# Reading an antibody interface one side chain at a time

The target was a bacterial carboxypeptidase regulatory-like domain-containing protein, or possibly one domain of it. The site lay across several strands and their adjoining loops, a largely polar surface that included a tryptophan and a phenylalanine.

Target sequence: MQYRIWLLIFTFFIIVSCEKAPETKAIITVNDINGNPVQGATVWLSQNGQISPQGTVSNISDQQITDSQGQTVHIFDLEKVLNIDAQKTQGNDFLSGSDVIKLVKNETVFKTVQIN

The binder was an antibody Fv, and its starting sequences were: VH: QVQLPESGPRLVKPSETLSLTCSVSGEVDKNVAITWTWIRQHPGKGLEWIGNIQQDGDTNYSPSLKTRLTISIDTSKNQFYLRLNSATAADTAVYYCARAIEEFTPRGPYLGTIDVWGQGTTVTVSS VL: DIVMTQSPLSLPVTPGEPASISCRSSQSLLDSYGNNNLDWYLQKPGQSPQLLIYLDSNRYSGVPDRFSGSGSGTYFTLKISRVEAEDVGVYYCMQSIKGRFTFGQGTKVEIK

Modelled complex:
Amino acid sequence: MQYRIWLLIFTFFIIVSCEKAPETKAIITVNDINGNPVQGATVWLSQNGQISPQGTVSNISDQQITDSQGQTVHIFDLEKVLNIDAQKTQGNDFLSGSDVIKLVKNETVFKTVQIN
Amino acid sequence: QVQLPESGPRLVKPSETLSLTCSVSGEVDKNVAITWTWIRQHPGKGLEWIGNIQQDGDTNYSPSLKTRLTISIDTSKNQFYLRLNSATAADTAVYYCARAIEEFTPRGPYLGTIDVWGQGTTVTVSS
Amino acid sequence: DIVMTQSPLSLPVTPGEPASISCRSSQSLLDSYGNNNLDWYLQKPGQSPQLLIYLDSNRYSGVPDRFSGSGSGTYFTLKISRVEAEDVGVYYCMQSIKGRFTFGQGTKVEIK
């Protein structure tokens, strides 16, 4: 009886996974004067605009409404510096606030804006 | 295109409640803050703002009507409503529903431009 | 509250001539961003109102360039460079500061 020796050559395939680069992300939190999160506020992220002879020209990069935690989530493909404007009408009051955010490529940047 | 047909009784007796419905049809951008608005126009007269309601139910009322006025919204039906209690002949008017949207400019945001108006419905308050 | 006063209340015109309507507010309509919260609407005979000008000077989409708005703070003007027959109707200014709306009394523009 001759045994056939099977040489099991396990070729380990090195799976080189292309890890997806983390998103370039901004998370904006809108708070009221008491530090409570504000749902339903509009958040605009914008670059500096150019004024035209027909009036003002919008240069909005993104616009969202805050969730139940007072937050918006904005995703970009590149680093940039953006103006933040936040606004909410509550009863007879118009509440607003502004700030600036600098995005970092492949990172999440957090910014809190208070509206008054 | 957004359309805002008004509906409800065309004749209301004095002391009864004036009730109207605005039905919202067409595409609505969920990332734009919208204020749903009621405006009226008395016979031979100008426009009068009644009040408005945001998508979250927050309301703002004309001071002259505030004590008799309720505005409400049903987002599942895409409808908002006007109720004006204790109607009098002075409430006889054409009633409009309207959409006010917040827009951003390079100088910043501004509150509500009325960009869409309903056709209007005539309500007469008489015996 | 803010009172809006229009002048004139009646404006008979000849087609091809310019027209001017003024609107005065009892308080400044200038917000903290530097925008004048003043809009202009036209109600043509038998129609609902329609937006012409927003934020004092911006023409709404589809509005002819013969319409222009200007002003500051408490005094605003709507101009029609060459009135056409289709421009007849009632013109209203409206303030929108703090999400509360107030209309002027209206200016009726009609052909002589």

Numbering runs sequentially along each chain. Binder residues carry a VH or VL label, and unlabelled residues belong to the target. Every structure and effect on binding here came from computation, not experiment. Each step was made on the best design so far, called the reference, and compared with it.

## CDR-H3 and the surface around W44 and D85

Step 1 combined VH A33I and VH F104W. The alanine, in CDR-H1, had grazed target T42 and I65, while the phenylalanine, in CDR-H3, had rested against W44, S46, I60 and D85. Predicted binding dropped, and the starting design remained the reference. The variant could not be placed reliably. Both side chains had grown, so crowding was plausible at either position.

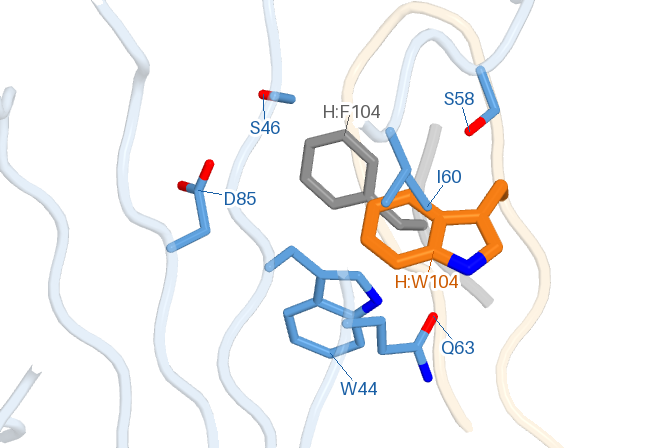
VH F104W laid onto the earlier pose, with the old side chain gray, the new one orange, and target residues including W44, I60 and D85 blue. In every panel, a dashed line is a polar contact in that particular model; a bond that most other predictions lack is treated as absent in the text.

Step 2 paired VH F104H, at that same patch, with VH L111P, where the leucine had leaned on target F94. Modelled engagement with the target intensified, and both changes entered the reference. The histidine kept the packing against W44, I60 and D85 and added hydrogen bonds to S58 and D85, while the proline still met F94. Nearby, the CDR-H3 backbone gained hydrogen bonds to S58 and Q87, although VH Q54 lost one to K88. A compact ring with polar nitrogens probably suited this mixed surface, but the proline may have shared the credit.

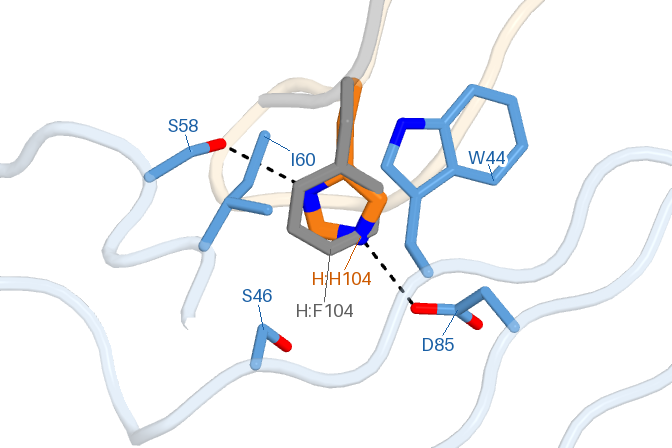
VH F104H with target W44, S46, S58, I60 and D85.

Step 3 made VH P109G and VL D31N. The proline had sat against W44, D85 and Q87, and the CDR-L1 aspartate had no lasting target contact. The model expected improved binding, and both changes were carried forward. The glycine only brushed W44 and Q87, and the asparagine found no steady partner, yet VH N60 and VL G99 gained hydrogen bonds to N92. A more flexible loop, or one less negative charge, may have let the Fv settle differently.

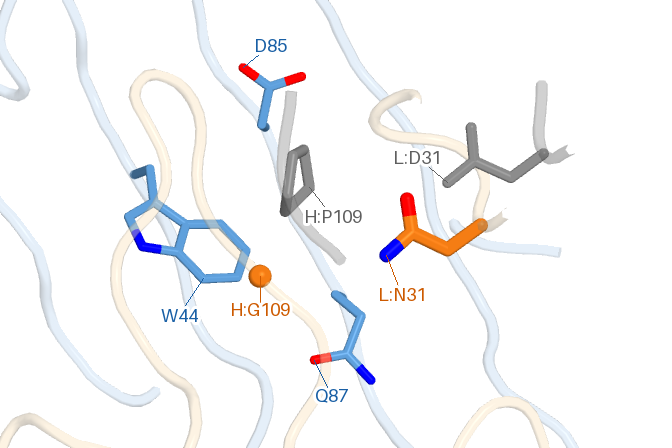
VH P109G and VL D31N with target W44, D85 and Q87.

Step 4 tried VL Y33E and VL R100W. The CDR-L1 tyrosine had lain against D85, and the CDR-L3 arginine had held N92 through packing and a backbone hydrogen bond. Computed binding fell steeply, so the pair was discarded. No dependable pose emerged. Glutamate may have been repelled by the acidic D85, though the bulky tryptophan was also a suspect.

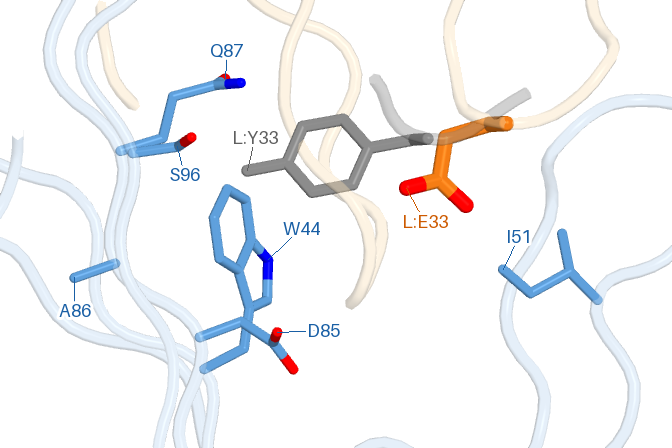
VL Y33E with target residues including W44, D85 and Q87.

Step 5 introduced VH G108N and VH G109K. Both glycines had skimmed W44, the first also reaching I60 and the second Q87. Predicted engagement faded sharply, and the reference stood. The model could not settle on a complex. This stretch of CDR-H3 may have lacked room for these side chains, or needed backbone angles they disfavor.

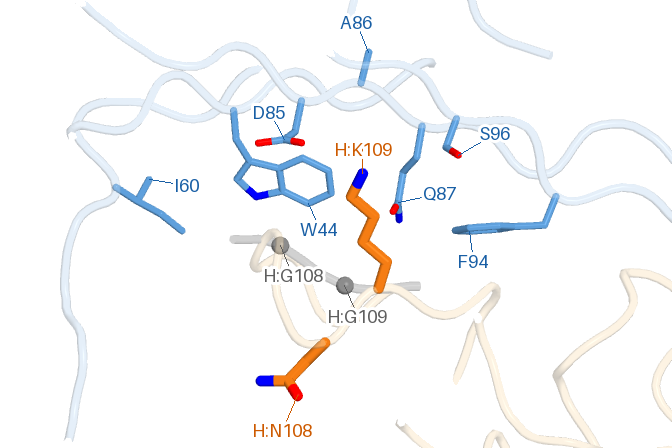
VH G108N and VH G109K with target residues including W44, I60, D85 and Q87.

## The CDR3 loops around N92 and F94

Step 6 made VL R100L alone, replacing the arginine that lay against N92. The model expected diminished binding, and the arginine stayed. Leucine scarcely reached N92, and the hydrogen bonds to that residue from VH N60 and VL G99 disappeared too. Although the arginine's own hydrogen bond came from its backbone, its side chain apparently helped position the surrounding network.

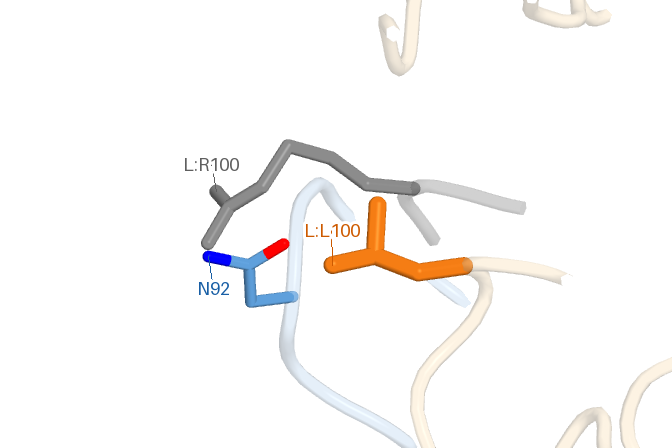
VL R100L with target N92.

Step 7 combined VH Y110I and VL G99S. The tyrosine had rested on F94, and the glycine's backbone had hydrogen-bonded to N92. Predicted binding dropped heavily, and neither change was kept. The variant's placement was uncertain. Losing an aromatic partner for F94, or adding a side chain where the backbone approached N92, could have been responsible.

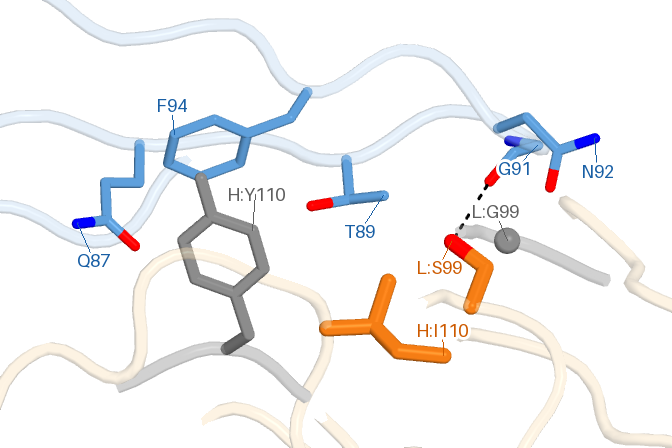
VL G99S and VH Y110I with target residues including Q87, N92 and F94.

Step 8 made VH P106V and VH Y110L. The proline had nestled against T56 and V57, and the tyrosine against F94. Modelled engagement weakened greatly, leaving the reference in place. Valine made only glancing contacts, including with Q50, I51 and T56, and leucine merely grazed Q87. VH N31 also lost its packing on Q64, and VL G99 a hydrogen bond to N92. The two rings had probably helped seat CDR-H3, though their contributions could not be separated.

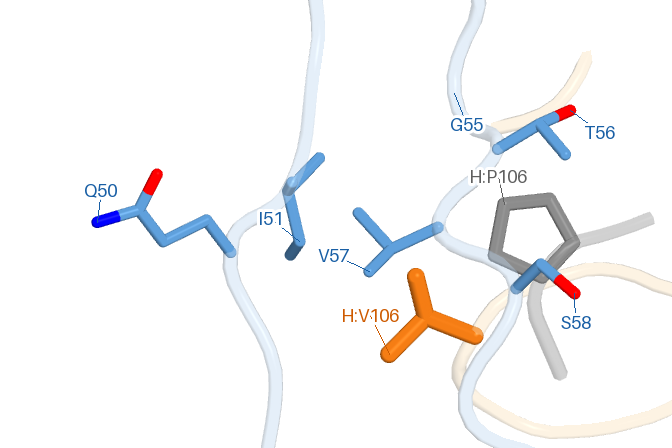
VH P106V with target residues including Q50, I51, T56 and V57.

Step 9 paired VL I97L with VL G99D in CDR-L3. The isoleucine had lightly touched F94, and the glycine had offered its backbone to N92. Expected binding was much diminished, and the pair was set aside. There was no trustworthy pose to inspect. As with serine, a side chain in the glycine's place may have disturbed the loop, but neither substitution was tested alone.

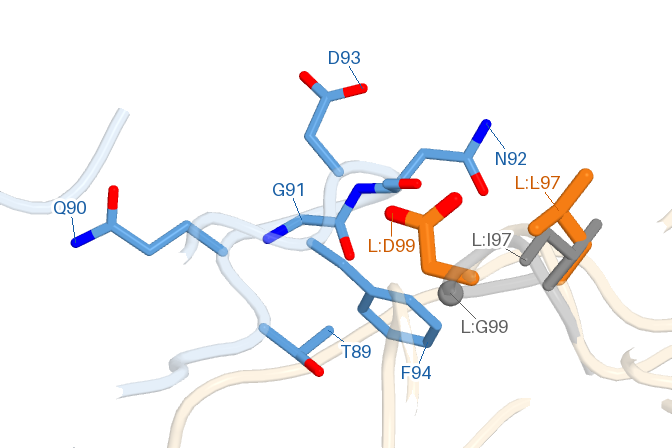
VL G99D and VL I97L laid onto the earlier pose, with target residues including N92, D93 and F94.

## The CDR1 loops and their neighbors

Step 10 tried VH V32L and VL Y33D. The valine had brushed Q63 and I65, and the tyrosine had pressed against D85. Computed binding dropped sharply, so the reference held. The complex could not be modelled with confidence. This echoed the glutamate variant and suggested that an acid was a poor replacement for a ring beside D85, although both variants carried a second change.

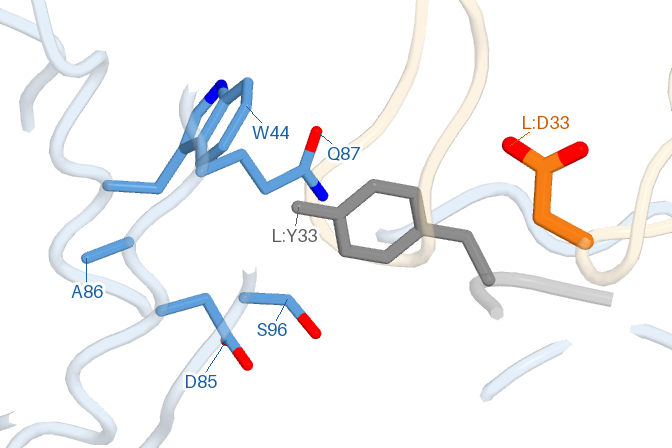
VL Y33D with target W44, D85, A86, Q87 and S96.

Step 11 introduced VH K30Y and VH G109Y. The CDR-H1 lysine had just reached I65, and the CDR-H3 glycine had skimmed W44 and Q87. Predicted engagement faded badly, and both changes were dropped. No clear binding arrangement emerged. Like lysine before it, tyrosine may have been too large for VH position 109, though the CDR-H1 change could also have contributed.

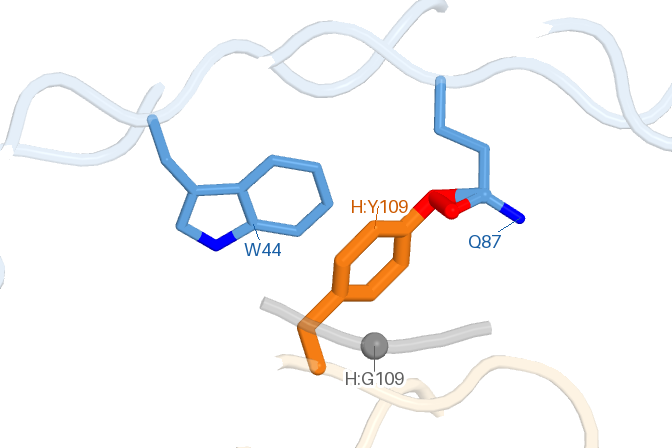
VH G109Y with target W44 and Q87.

## CDR-L3 and CDR-H2 along K88 to F94

Step 12 combined VL K98I and VL R100Y. The lysine had grazed N92 and F94, while the arginine had packed and hydrogen-bonded at N92. The model expected weaker binding, and the reference was retained. Isoleucine touched N92 lightly, and tyrosine lay against it without the backbone hydrogen bond. The Fv shifted and gained contacts with T89 and W44, which apparently did not compensate.

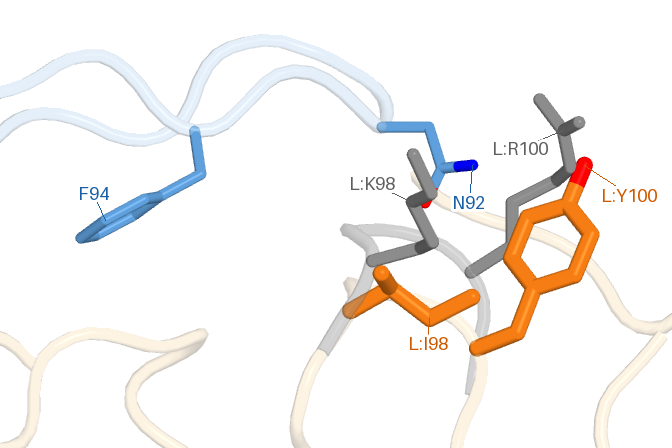
VL R100Y and VL K98I with target N92 and F94.

Step 13 made VH Q54M in CDR-H2. In the reference, this glutamine had hydrogen-bonded to K88 and the backbone of T89. Predicted binding fell, so glutamine stayed. Methionine rested against T89 but made neither bond, suggesting that the amide mattered more than simply filling the space.

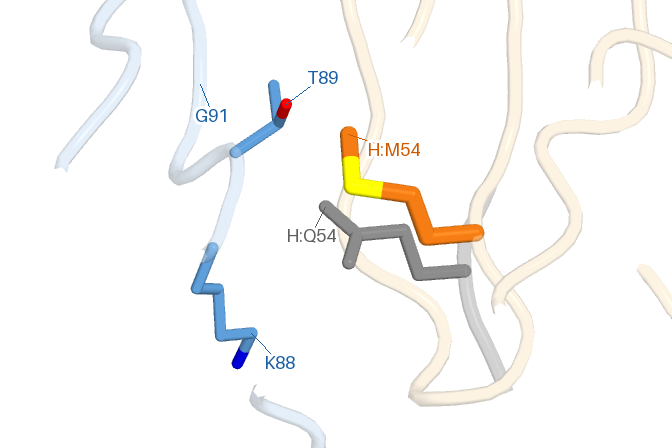
VH Q54M with target K88, T89 and G91.

Step 14 paired VH Y110L with VL S96F. The tyrosine had leaned on target F94, which the CDR-L3 serine had only brushed. Modelled engagement declined steeply, and neither change survived. The pose was unresolved, and the phenylalanine may have crowded the interface. Still, every variant with an aliphatic residue at VH position 110 had fared far worse, which pointed toward a role for the tyrosine.

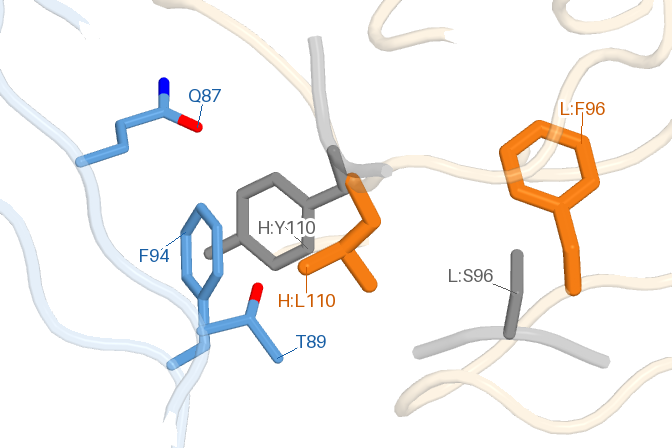
VH Y110L and VL S96F with target Q87, T89 and F94.

Step 15 tried VH N60G. This CDR-H2 asparagine had packed against G91 and hydrogen-bonded to the backbones of G91 and N92. Expected binding was diminished, and the asparagine was kept. Glycine hardly touched either residue, and VL G99 and VL R100 lost their hydrogen bonds to N92, although VH Y61 gained one. The asparagine had probably held the target loop where VL could reach it.

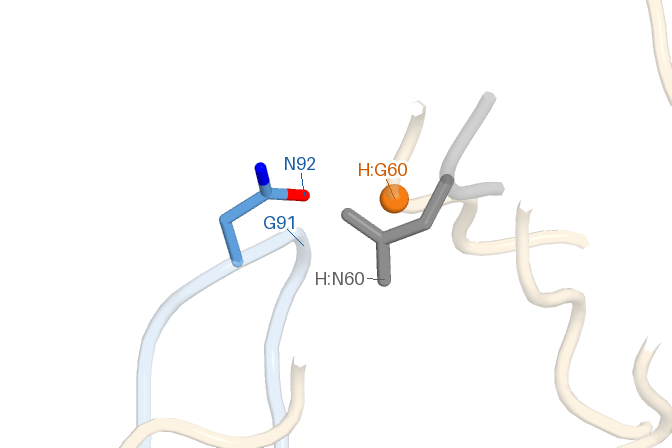
VH N60G with target G91 and N92.

Step 16 made VL I97V, shortening a side chain in faint contact with F94. Predicted binding rose, and this variant became the reference. Valine touched F94 just as faintly, and VL G99 lost its hydrogen bond to the backbone of N92. The contacts did not explain the gain.

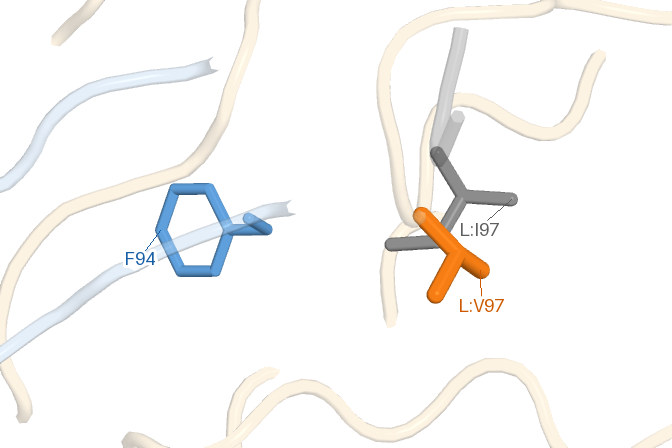
VL I97V with target F94.

## The tip of CDR-H3

Step 17 introduced VH T105Y, where threonine had grazed S58. Modelled engagement remained about steady, and the reference was unchanged. The tyrosine reached I51 and the pose shifted, bringing VH P106 against W44 and D85 while VH Q54 lost its hydrogen bonds. New packing and lost polar contacts may have roughly cancelled.

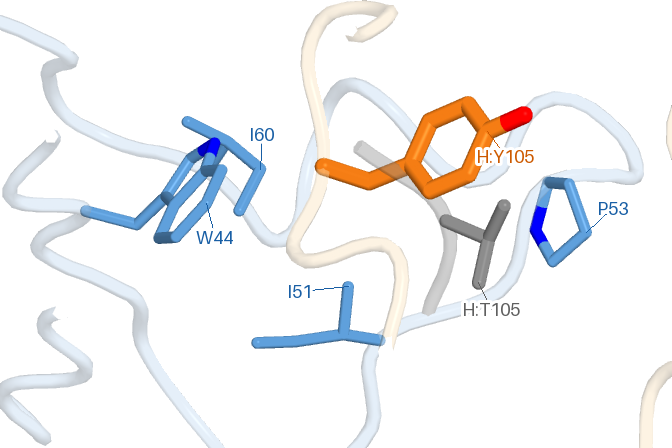
VH T105Y, with the old binder laid onto the new pose, beside target W44, I51, P53 and I60.

## The whole interface

The best design came from step 16 and carried VH F104H, VH P109G, VH L111P, VL D31N and VL I97V. It was predicted to bind far better than the start, with a confidently modelled interface.

Final sequences: VH: QVQLPESGPRLVKPSETLSLTCSVSGEVDKNVAITWTWIRQHPGKGLEWIGNIQQDGDTNYSPSLKTRLTISIDTSKNQFYLRLNSATAADTAVYYCARAIEEHTPRGGYPGTIDVWGQGTTVTVSS VL: DIVMTQSPLSLPVTPGEPASISCRSSQSLLNSYGNNNLDWYLQKPGQSPQLLIYLDSNRYSGVPDRFSGSGSGTYFTLKISRVEAEDVGVYYCMQSVKGRFTFGQGTKVEIK

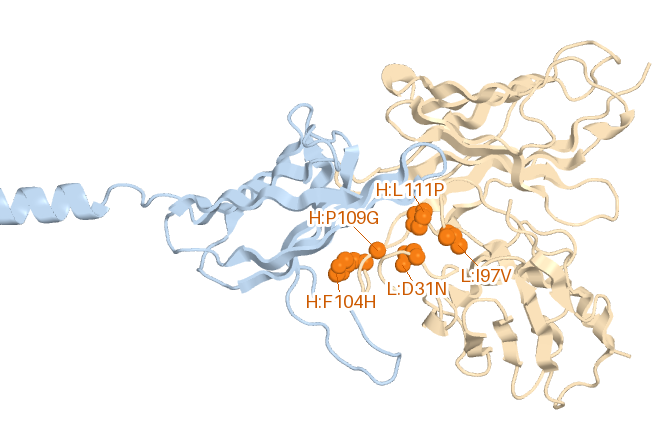
The final complex, with the target pale blue, the binder pale orange and side chains that differ from the start as orange spheres.

Around target W44, the predictions favored packing combined with hydrogen bonding: VH H104 reached S58 and D85, and VH E102, never varied, reached T42 and Q87. The best CDR-H3 also had proline at VH 106 and 111, glycine at VH 108 and 109, and tyrosine at VH 110. Alongside it, the ring of VL Y33 covered D85, Q87, F94 and S96. These preferences were tentative position by position, because the changes came in pairs.

The cleanest evidence lay along target K88 to F94. There, single changes favored the amides of VH Q54 and VH N60, arginine over leucine at VL 100, and valine over isoleucine at VL 97. A salt bridge from VH D56 to K88 and a backbone hydrogen bond from VL G99 to N92 added to this polar network.

The predictions argued against trading that network for hydrophobic packing. With less certainty, they also disfavored acids facing D85, tryptophan at VH 104, aliphatic replacements for VH Y110, large side chains at VH 109, and giving up the glycine at VL 99.